Engineer: The target is anaphase-promoting complex subunit 5 from a grass, or possibly one domain of it: MHAILSIGQQQALFWTIAAAEDMGTAQINGENPRDFLAGLSMNIGLDKFRAATLVCASVAARTRACFLQCWALEIQGKRAEALDELVKICRIHRVFPPEENSAEMEMVAGGLKKNLEVAERVHLLSLYRSACTTGVKTAAEALGLSSLDQ

The starting design is a 78-residue minibinder: MDDDEDLLFDILIIALLLILVYNYQKKHGKYISDDDIIKAVESFHDNPDKSYGSVEDFIEFAKDFIEDYFDSIIDDDD

The predicted pose of the binder on its target:
């Protein structure tokens, strides 16, 4: 891999993450995640709109994966771990908030409908409300339930 | 709490995917459409083989995944 980030830069990134955990805030090389990713995109010459597309795609994929993992844990009776998956959604949406009626959350809904029935998605929304106090409307959109959440 | 560590790992994965997509386009002289980027990212997160022994193993897995994924769609007359 002839990436812009050297091995030394990768190790520095991991140390920066560890230090940020000690301070209770997420930082990468002393930058918030949005500024870090913007700087990386500039350094490799990636168009900012292309970088934004990849970020939105990653948020959508992560949201879908966390909901699916939450359901898998829920049917195993691992409620506490299931709720932890939903908190991950809340956190990434706080950093990269989807717009209302966003295309990326609509894509999540399309993907979840392939694997989960409406009753299962309604159950996930109820779990989300118990785990998170914010982003309920976005979660409902991601679950394909925006007509129910209004 | 593991929530901050998970978020930072998610950001790191995004950074890695940015590098890998750029490197693929440069290596093959191809433009990857926004739709194909979205699909590759979705497929990456859906991969069931997420057990890694080291950071180097994870990076190599991600590199191979991205190359294999885009090779398969470019062969579809893209």
């Amino acid at each position: 891999m002839h990436a812009i980030l050297s091995i030394g830069q990768q190790q520095a990134l991991f140390w920066t993450i560890a230090a940020a955990e000690d301070m209770g805030t997420a930082q990468i090389n002393g930058e918030n995640p949005r500024d870090f990713l913007a700087g990386l995109s500039m350094n490799i010459g990636l168009d900012k709109f292309r970088a934004a597309t990849l970020v939105c795609a990653s948020v959508a994929a992560r949201t879908r994966a966390c909901f699916l993992q939450c359901w898998a844990l829920e049917i195993q009776g691992k409620r506490a771990e299931a709720l932890d998956e939903l908190v991950k959604i809340c956190r990434i949406h706080r950093v990269f908030p989807p717009e209302e009626n966003s295309a990326e959350m609509e894509m999540v809904a399309g993907g979840l409908k392939k694997n989960l029935e409406v009753a299962e998605r309604v159950h996930l929304l109820s779990l989300y409300r118990s785990a998170c106090t914010t982003g309920v409307k976005t979660a409902a959109e991601a679950l394909g339930l925006s007509s129910l959440d209004q | 709490m593991d929530d901050d560590e998970d978020l930072l790992f998610d950001i790191l994965i995004i950074a890695l995917l940015l590098i890998l997509v750029y490197n693929y386009q440069k290596k093959h002289g191809k433009y990857i459409s926004d739709d194909d980027i979205i699909k590759a990212v979705e497929s990456f997160h859906d991969n069931p083989d997420k057990s890694y022994g080291s950071v180097e193993d994870f990076i190599e897995f991600a590199k191979d995944f991205i190359e294999d994924y885009f090779d398969s769609i470019i062969d579809d007359d893209d």

Where does it sit?

Analyst: Its first helix lies along a hydrophobic surface that includes target I28, P33, L37, L40 and L54, and its second covers target A57, S58 and A61. Acidic binder residues pair with target R50, R62, R64, K88 and R91. All structures and binding outcomes here are computational estimates, with no measurement behind them.

Engineer: The first variant combines D4R, Y22H and H45Y. Originally, binder D4 forms a salt bridge with target R91, Y22 rests on target I44, and H45 on target A61 and R62.

Analyst: Together they are predicted to stabilize the complex, so this becomes the template, the design that further mutations build on. H22 hydrogen-bonds to the backbone of target I44 and also contacts G45 and L46. Y45 adds target S58, while R4 only grazes target E21 and D22. A closer fit at 22 and 45 may outweigh the lost salt bridge, though no mutation is isolated.

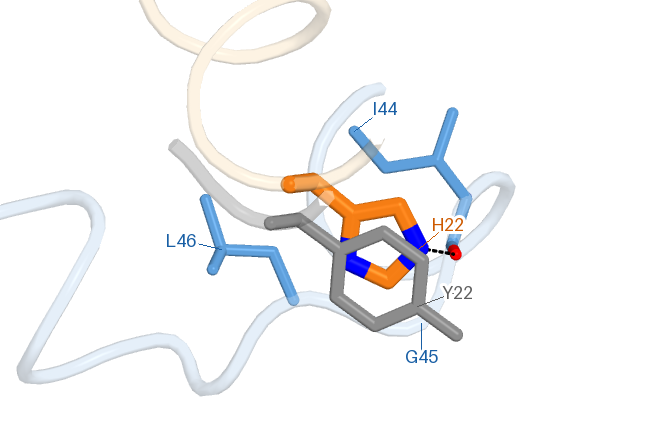
Y22H beside target I44, G45 and L46, with the old side chain gray, the new one orange and target residues blue. These views use one predicted model apiece and draw its polar contacts as dashes; some don't hold up in repeat predictions, and the text doesn't count them.

Engineer: What about L8H? That leucine now lies against target A20.

Analyst: A predicted gain, and H8 joins the template. It only brushes A20, while binder D49 picks up salt bridges to target R62 and K88. The local contacts don't explain the improvement.

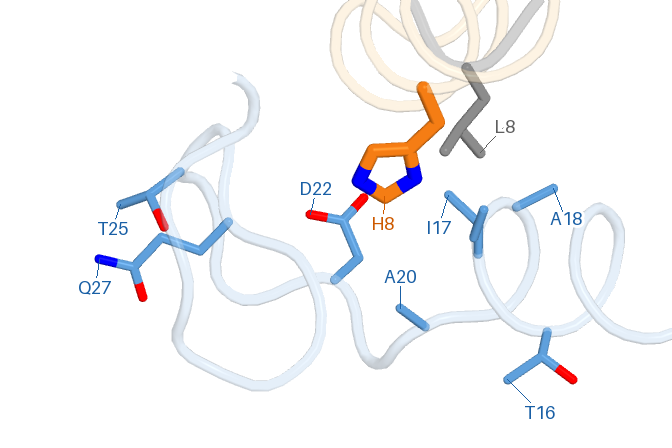
L8H with nearby target residues including A20, T25 and Q27.

Engineer: And I11F, where the isoleucine nestles against target I28, P33 and V95?

Analyst: That is predicted to destabilize the complex greatly, so I11 stays. The ring keeps those partners and adds target T16, F36, L37 and F96, but binder L17 loses target L54 and binder L18 loses target L37. The extra bulk probably disturbs how the helix sits, despite touching more.

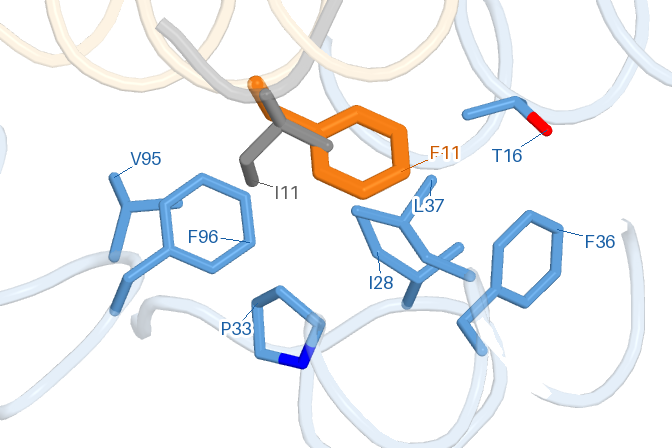
I11F among target I28, P33, F36, L37 and V95.

Engineer: Binder D3 lies against target R91 and forms salt bridges with R91 and R94. What does D3E do?

Analyst: Predicted stability is about unchanged, and the template keeps D3. Glutamate retains only the R94 bridge, suggesting that the exact pairing here matters little.

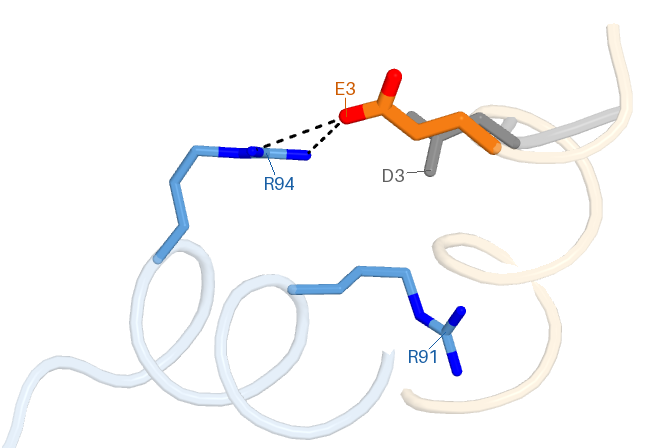
D3E near target R91 and R94.

Engineer: How about L17I? The leucine touches target L54.

Analyst: The predicted loss is large, and L17 is retained. The binder can no longer be placed reliably, so there are no new contacts to read. Isoleucine branches closer to the backbone and favors helices less, which may upset the packing.

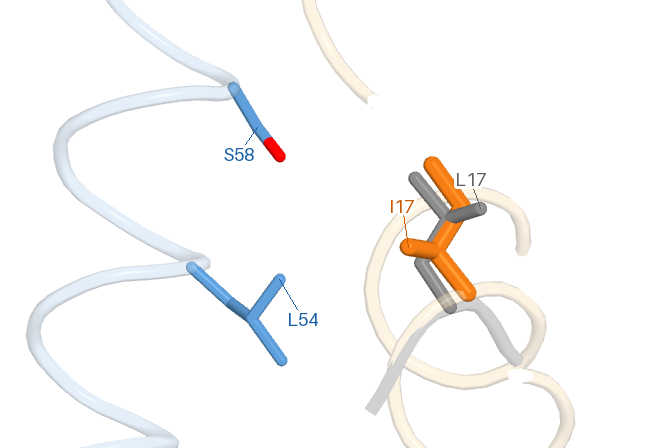
L17I beside target L54 and S58.

Engineer: Next come D10E, I32V, V41F and V55D. D10 pairs with target R62 and touches I92, and the backbone of I32 hydrogen-bonds to target R50. V41 covers target L54, A57 and S58, and binder V55 meets target W15.

Analyst: This set is predicted to stabilize the complex, and all four enter the template. Each keeps its main partners, with E10 now also lying along R62. Elsewhere, binder L12 gains target F36 and binder L18 gains target V55. F41 may fill the space over the small A57 and S58 side chains better, but the credit can't be divided.

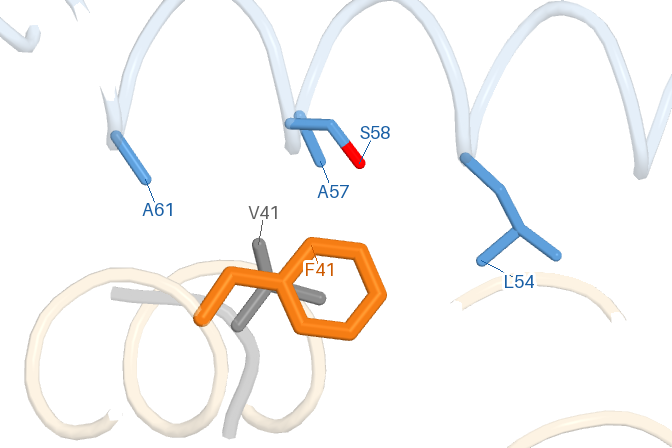
V41F facing target L54, A57, S58 and A61.

Engineer: Consider R4S, H28F, Y31S and E42Y. R4 contacts target G24 and T25, H28 has no stable partner, Y31 lies on and hydrogen-bonds to target R50, and E42 touches target A61 and R64.

Analyst: A predicted loss, so the template stands. The binder shifts, S4 disengages, F28 stays unengaged and S31 hardly reaches R50. Y42 adds target A60 and a hydrogen bond to the backbone of V108, which apparently fails to offset the contacts given up.

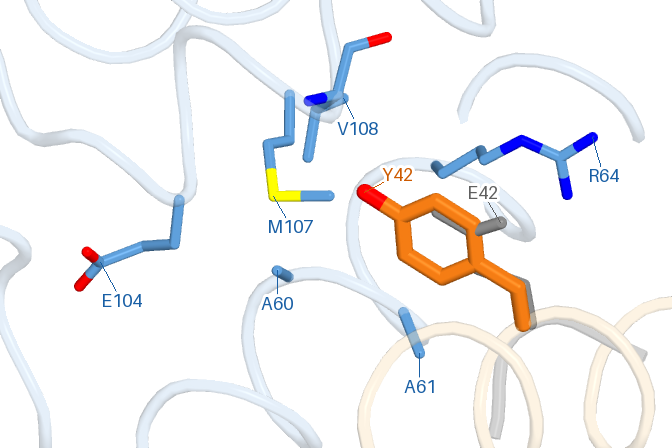
E42Y with target A60, A61, R64 and V108.

Engineer: What of V21A, K63R and D71F? V21 touches target L54, while the other two, in the third helix, have no lasting target contact.

Analyst: They are predicted to destabilize the complex severely and are dropped. No dependable binding arrangement emerges. Alanine could leave a gap beside L54, though the other mutations might instead disturb the binder's fold.

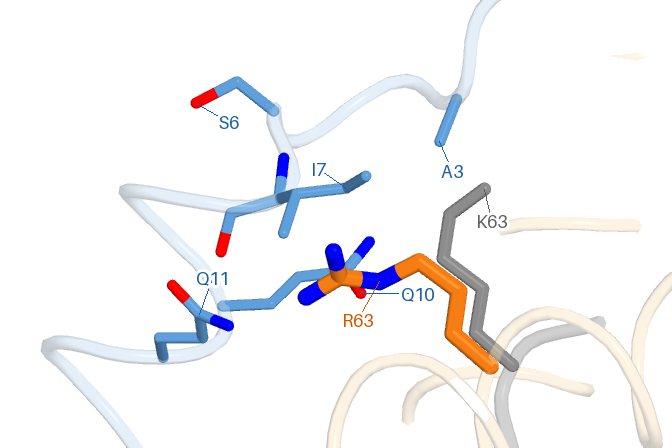
K63R, overlaid on the earlier design's pose, near target S6, I7 and Q10.

Engineer: Now K27R, F41V and D55P. K27 grazes target H2, F41 covers target L54, A57 and S58, and D55 meets target W15.

Analyst: The result is a large predicted loss, and none is kept. R27 has no stable partner, V41 loses L54, and P55 moves to target F14. Less bulk at 41 and a proline constraining the third helix are both plausible causes.

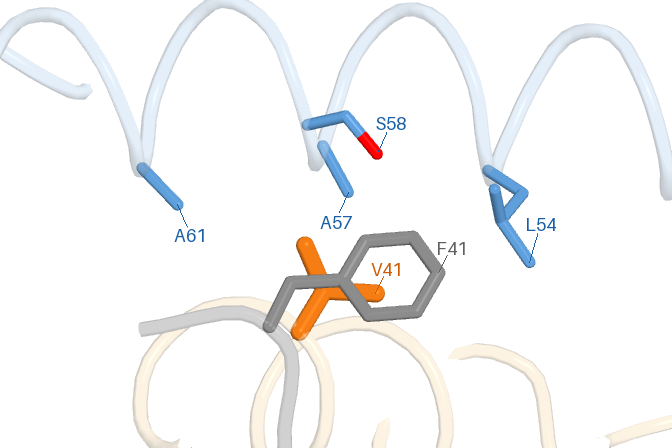
F41V opposite target L54, A57, S58 and A61.

Engineer: And F41V with E10D and E42S? F41 starts on that same patch, E10 bridges to target R62, and E42 touches target A61 and R64.

Analyst: This is predicted to destabilize the complex, leaving the template as it is. D10 and V41 keep their partners, and S42 makes a backbone hydrogen bond with R64. Both variants that restore V41 lose ground and lose binder L12's contact with target F36, which supports phenylalanine at 41 without isolating it.

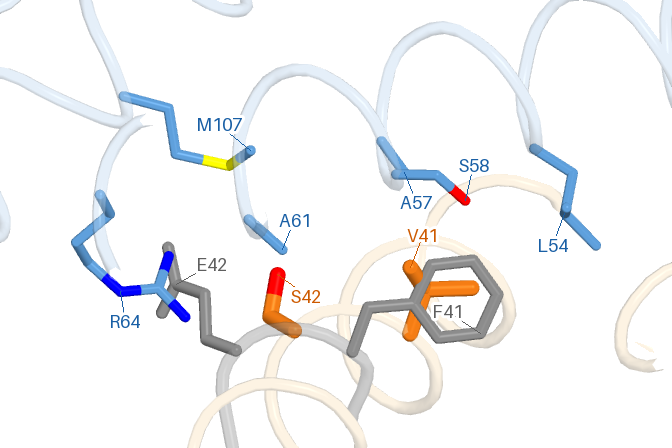
F41V and E42S with target L54, A57, S58, A61 and R64.

Engineer: Take E5D, L12I, I37Y and E67M. E5 sits near the like-charged target E21, L12 contacts target I17, A18 and F36, I37 touches target L54, and E67 has no regular partner.

Analyst: A large predicted loss, so all are discarded. D5 leaves E21, I12 keeps only I17, Y37 adds a hydrogen bond to target S58, and M67 reaches target I4. The binder shifts, perhaps through poorer packing at 12 or crowding at 37.

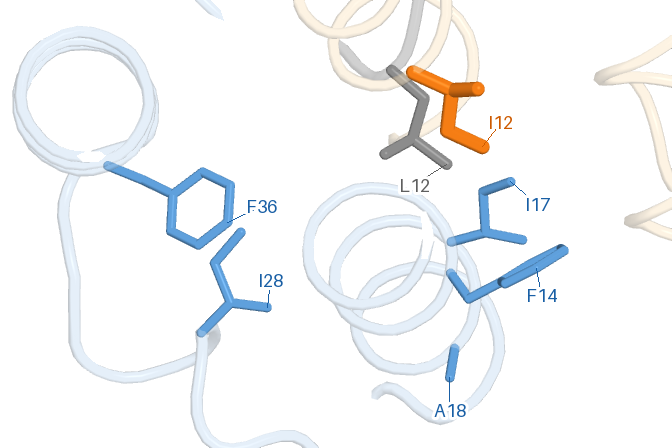
L12I near target I17, A18 and F36.

Engineer: What does I19L do alone? The isoleucine rests on target L40.

Analyst: It is predicted to destabilize the complex, and I19 remains. Leucine trades L40 for target I44, and binder L12 loses target F36. Since the two side chains are isomers, shape is the likely cause.

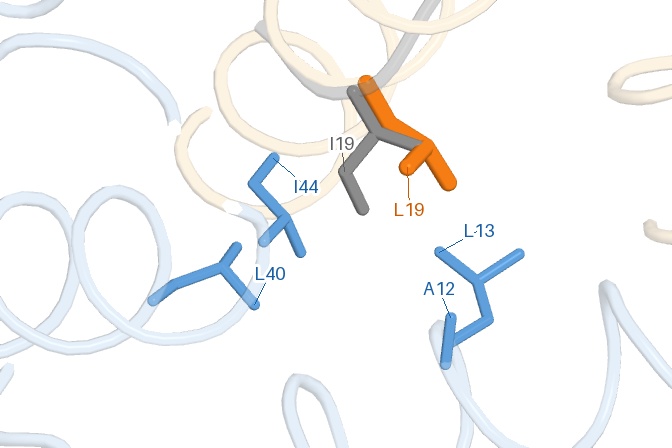
I19L with target L40 and I44.

Engineer: Then I11K, L18R, Q25D and Y45F. I11 contacts target I28, P33, F36 and L37, and L18 contacts target L46, L54 and V55. Q25 hydrogen-bonds to target R50, and Y45 covers target S58, A61 and R62.

Analyst: The predicted loss is severe, and the template holds. The variant has no trustworthy placement. Burying two positive charges in a hydrophobic surface is the likeliest problem, and Q25D and Y45F can't be judged separately.

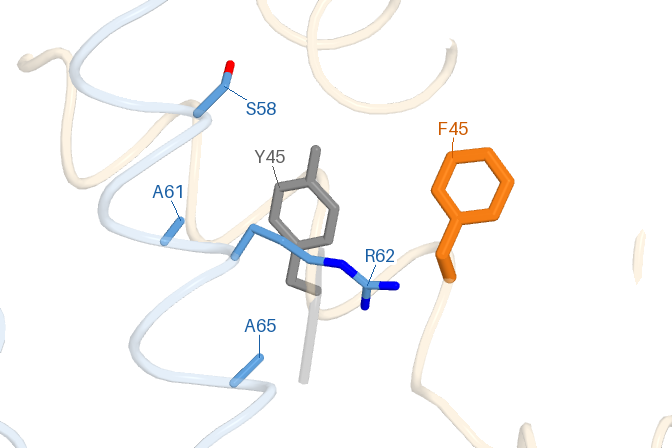
Y45F, overlaid on the earlier design's pose, beside target S58, A61, R62 and A65.

Engineer: What about R4V, I11K and L18F? R4 lies on target G24 and T25, and the other two start from those same hydrophobic contacts.

Analyst: These are predicted to destabilize the complex greatly and aren't adopted. The binder moves, V4 loses contact, and K11 touches only target F36 and V95. F18 spreads over target L37, L40, L46, A51 and L54. Lysine in a nonpolar site is again suspect, though the ring may also crowd the interface.

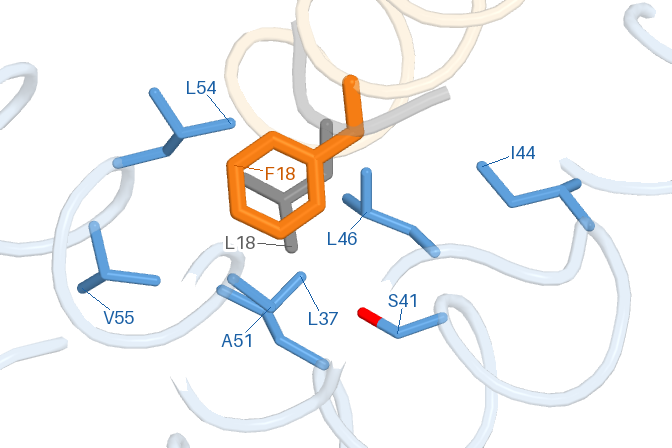
L18F among target L37, L46, A51 and L54.

Engineer: Binder A15 only skims target F36, L37 and L40. How does A15L fare?

Analyst: It is predicted to be roughly neutral, so A15 stays. Leucine settles against F36, but the binder shifts and its I11 loses target I28. New contacts seem merely to replace old ones.

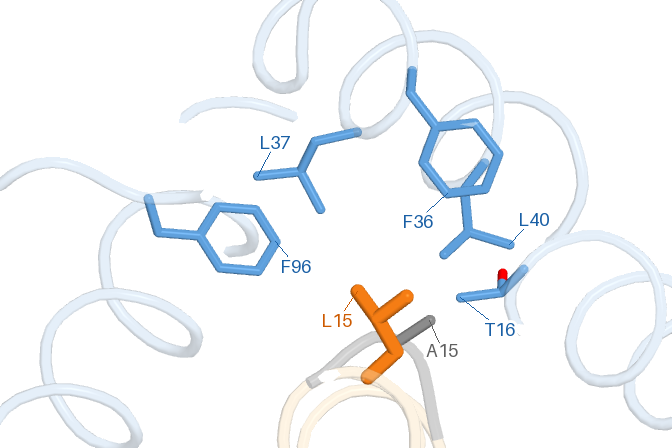
A15L near target F36, L37 and L40.

Engineer: And I19V, K27L and E42A? I19 rests on target L40, K27 grazes target H2, and E42 touches target A61 and R64.

Analyst: They bring a predicted loss and are set aside. V19 still meets L40, L27 has no stable partner, and A42 scarcely reaches A61 and R64. Shortening 19 and 42 probably thins the packing.

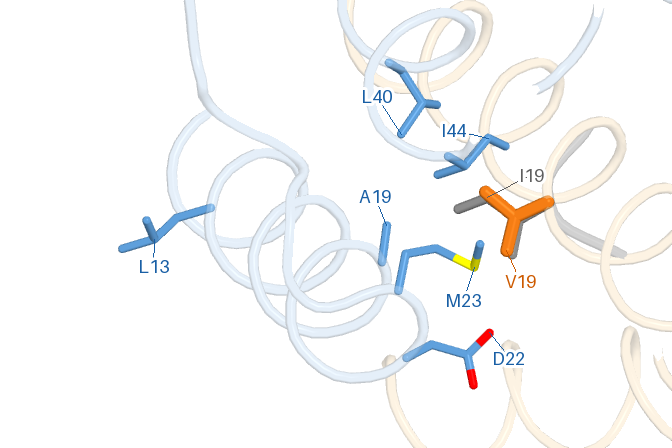
I19V with target L13, L40 and I44.

Engineer: How about L7W, L16I, K27Y and E42R? L7 contacts target A26, R91 and V95, and L16 has no lasting contact. K27 again starts by target H2, and E42 by target A61 and R64.

Analyst: The combination is predicted to destabilize the complex and isn't carried forward. W7 adds target A20 and T25, I16 brushes target L13, and Y27 meets target M1. R42 sits beside target R64, so charge repulsion may contribute, although uncharged replacements at 42 also accompany losses.

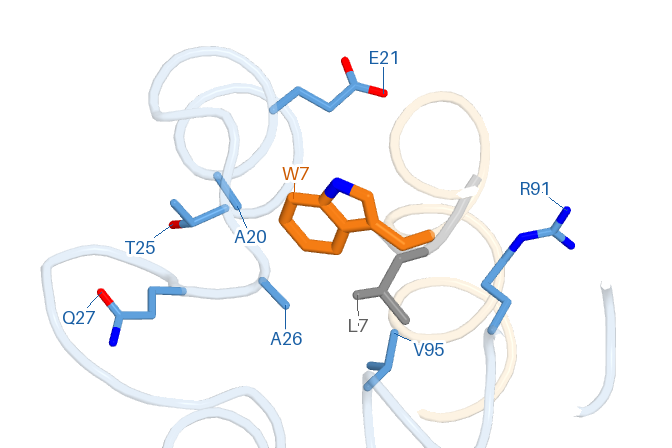
L7W among target A20, T25, A26, R91 and V95.

Engineer: Which design is best overall?

Analyst: The template carrying D4R, L8H, D10E, Y22H, I32V, V41F, H45Y and V55D, a large predicted gain over the start: MDDREDLHFEILIIALLLILVHNYQKKHGKYVSDDDIIKAFESFYDNPDKSYGSDEDFIEFAKDFIEDYFDSIIDDDD

Its interface is modelled confidently, and in this model binder H8 hydrogen-bonds to the backbone of target T25 and Q27, which a leucine side chain cannot do.

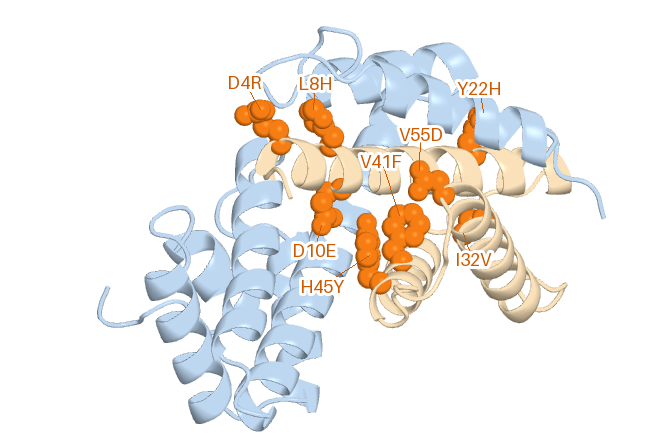
The whole final complex, with the target pale blue, the binder pale orange and side chains that differ from the start as orange spheres.

Engineer: So what does this target want from a binder?

Analyst: The predictions favor a closely fitted aliphatic face on the first helix: I11 against target I28, P33, F36 and L37, L12 by target I17, I19 on target L40, and L18 and V21 on target L54. Single mutations best support I11, L17, I19 and histidine at 8. Grouped mutations suggest aromatics at 41 and 45 over target A57, S58 and A61, histidine at 22 by the backbone of target I44, and glutamate at 42.

Around that core, the favored design sets acidic D6, E10, D34 and D46 against target R91, R62, R50 and R64, respectively. The predictions argue against positive charge in the hydrophobic face, a bulky ring at 11, and treating leucine and isoleucine as interchangeable at 17 or 19.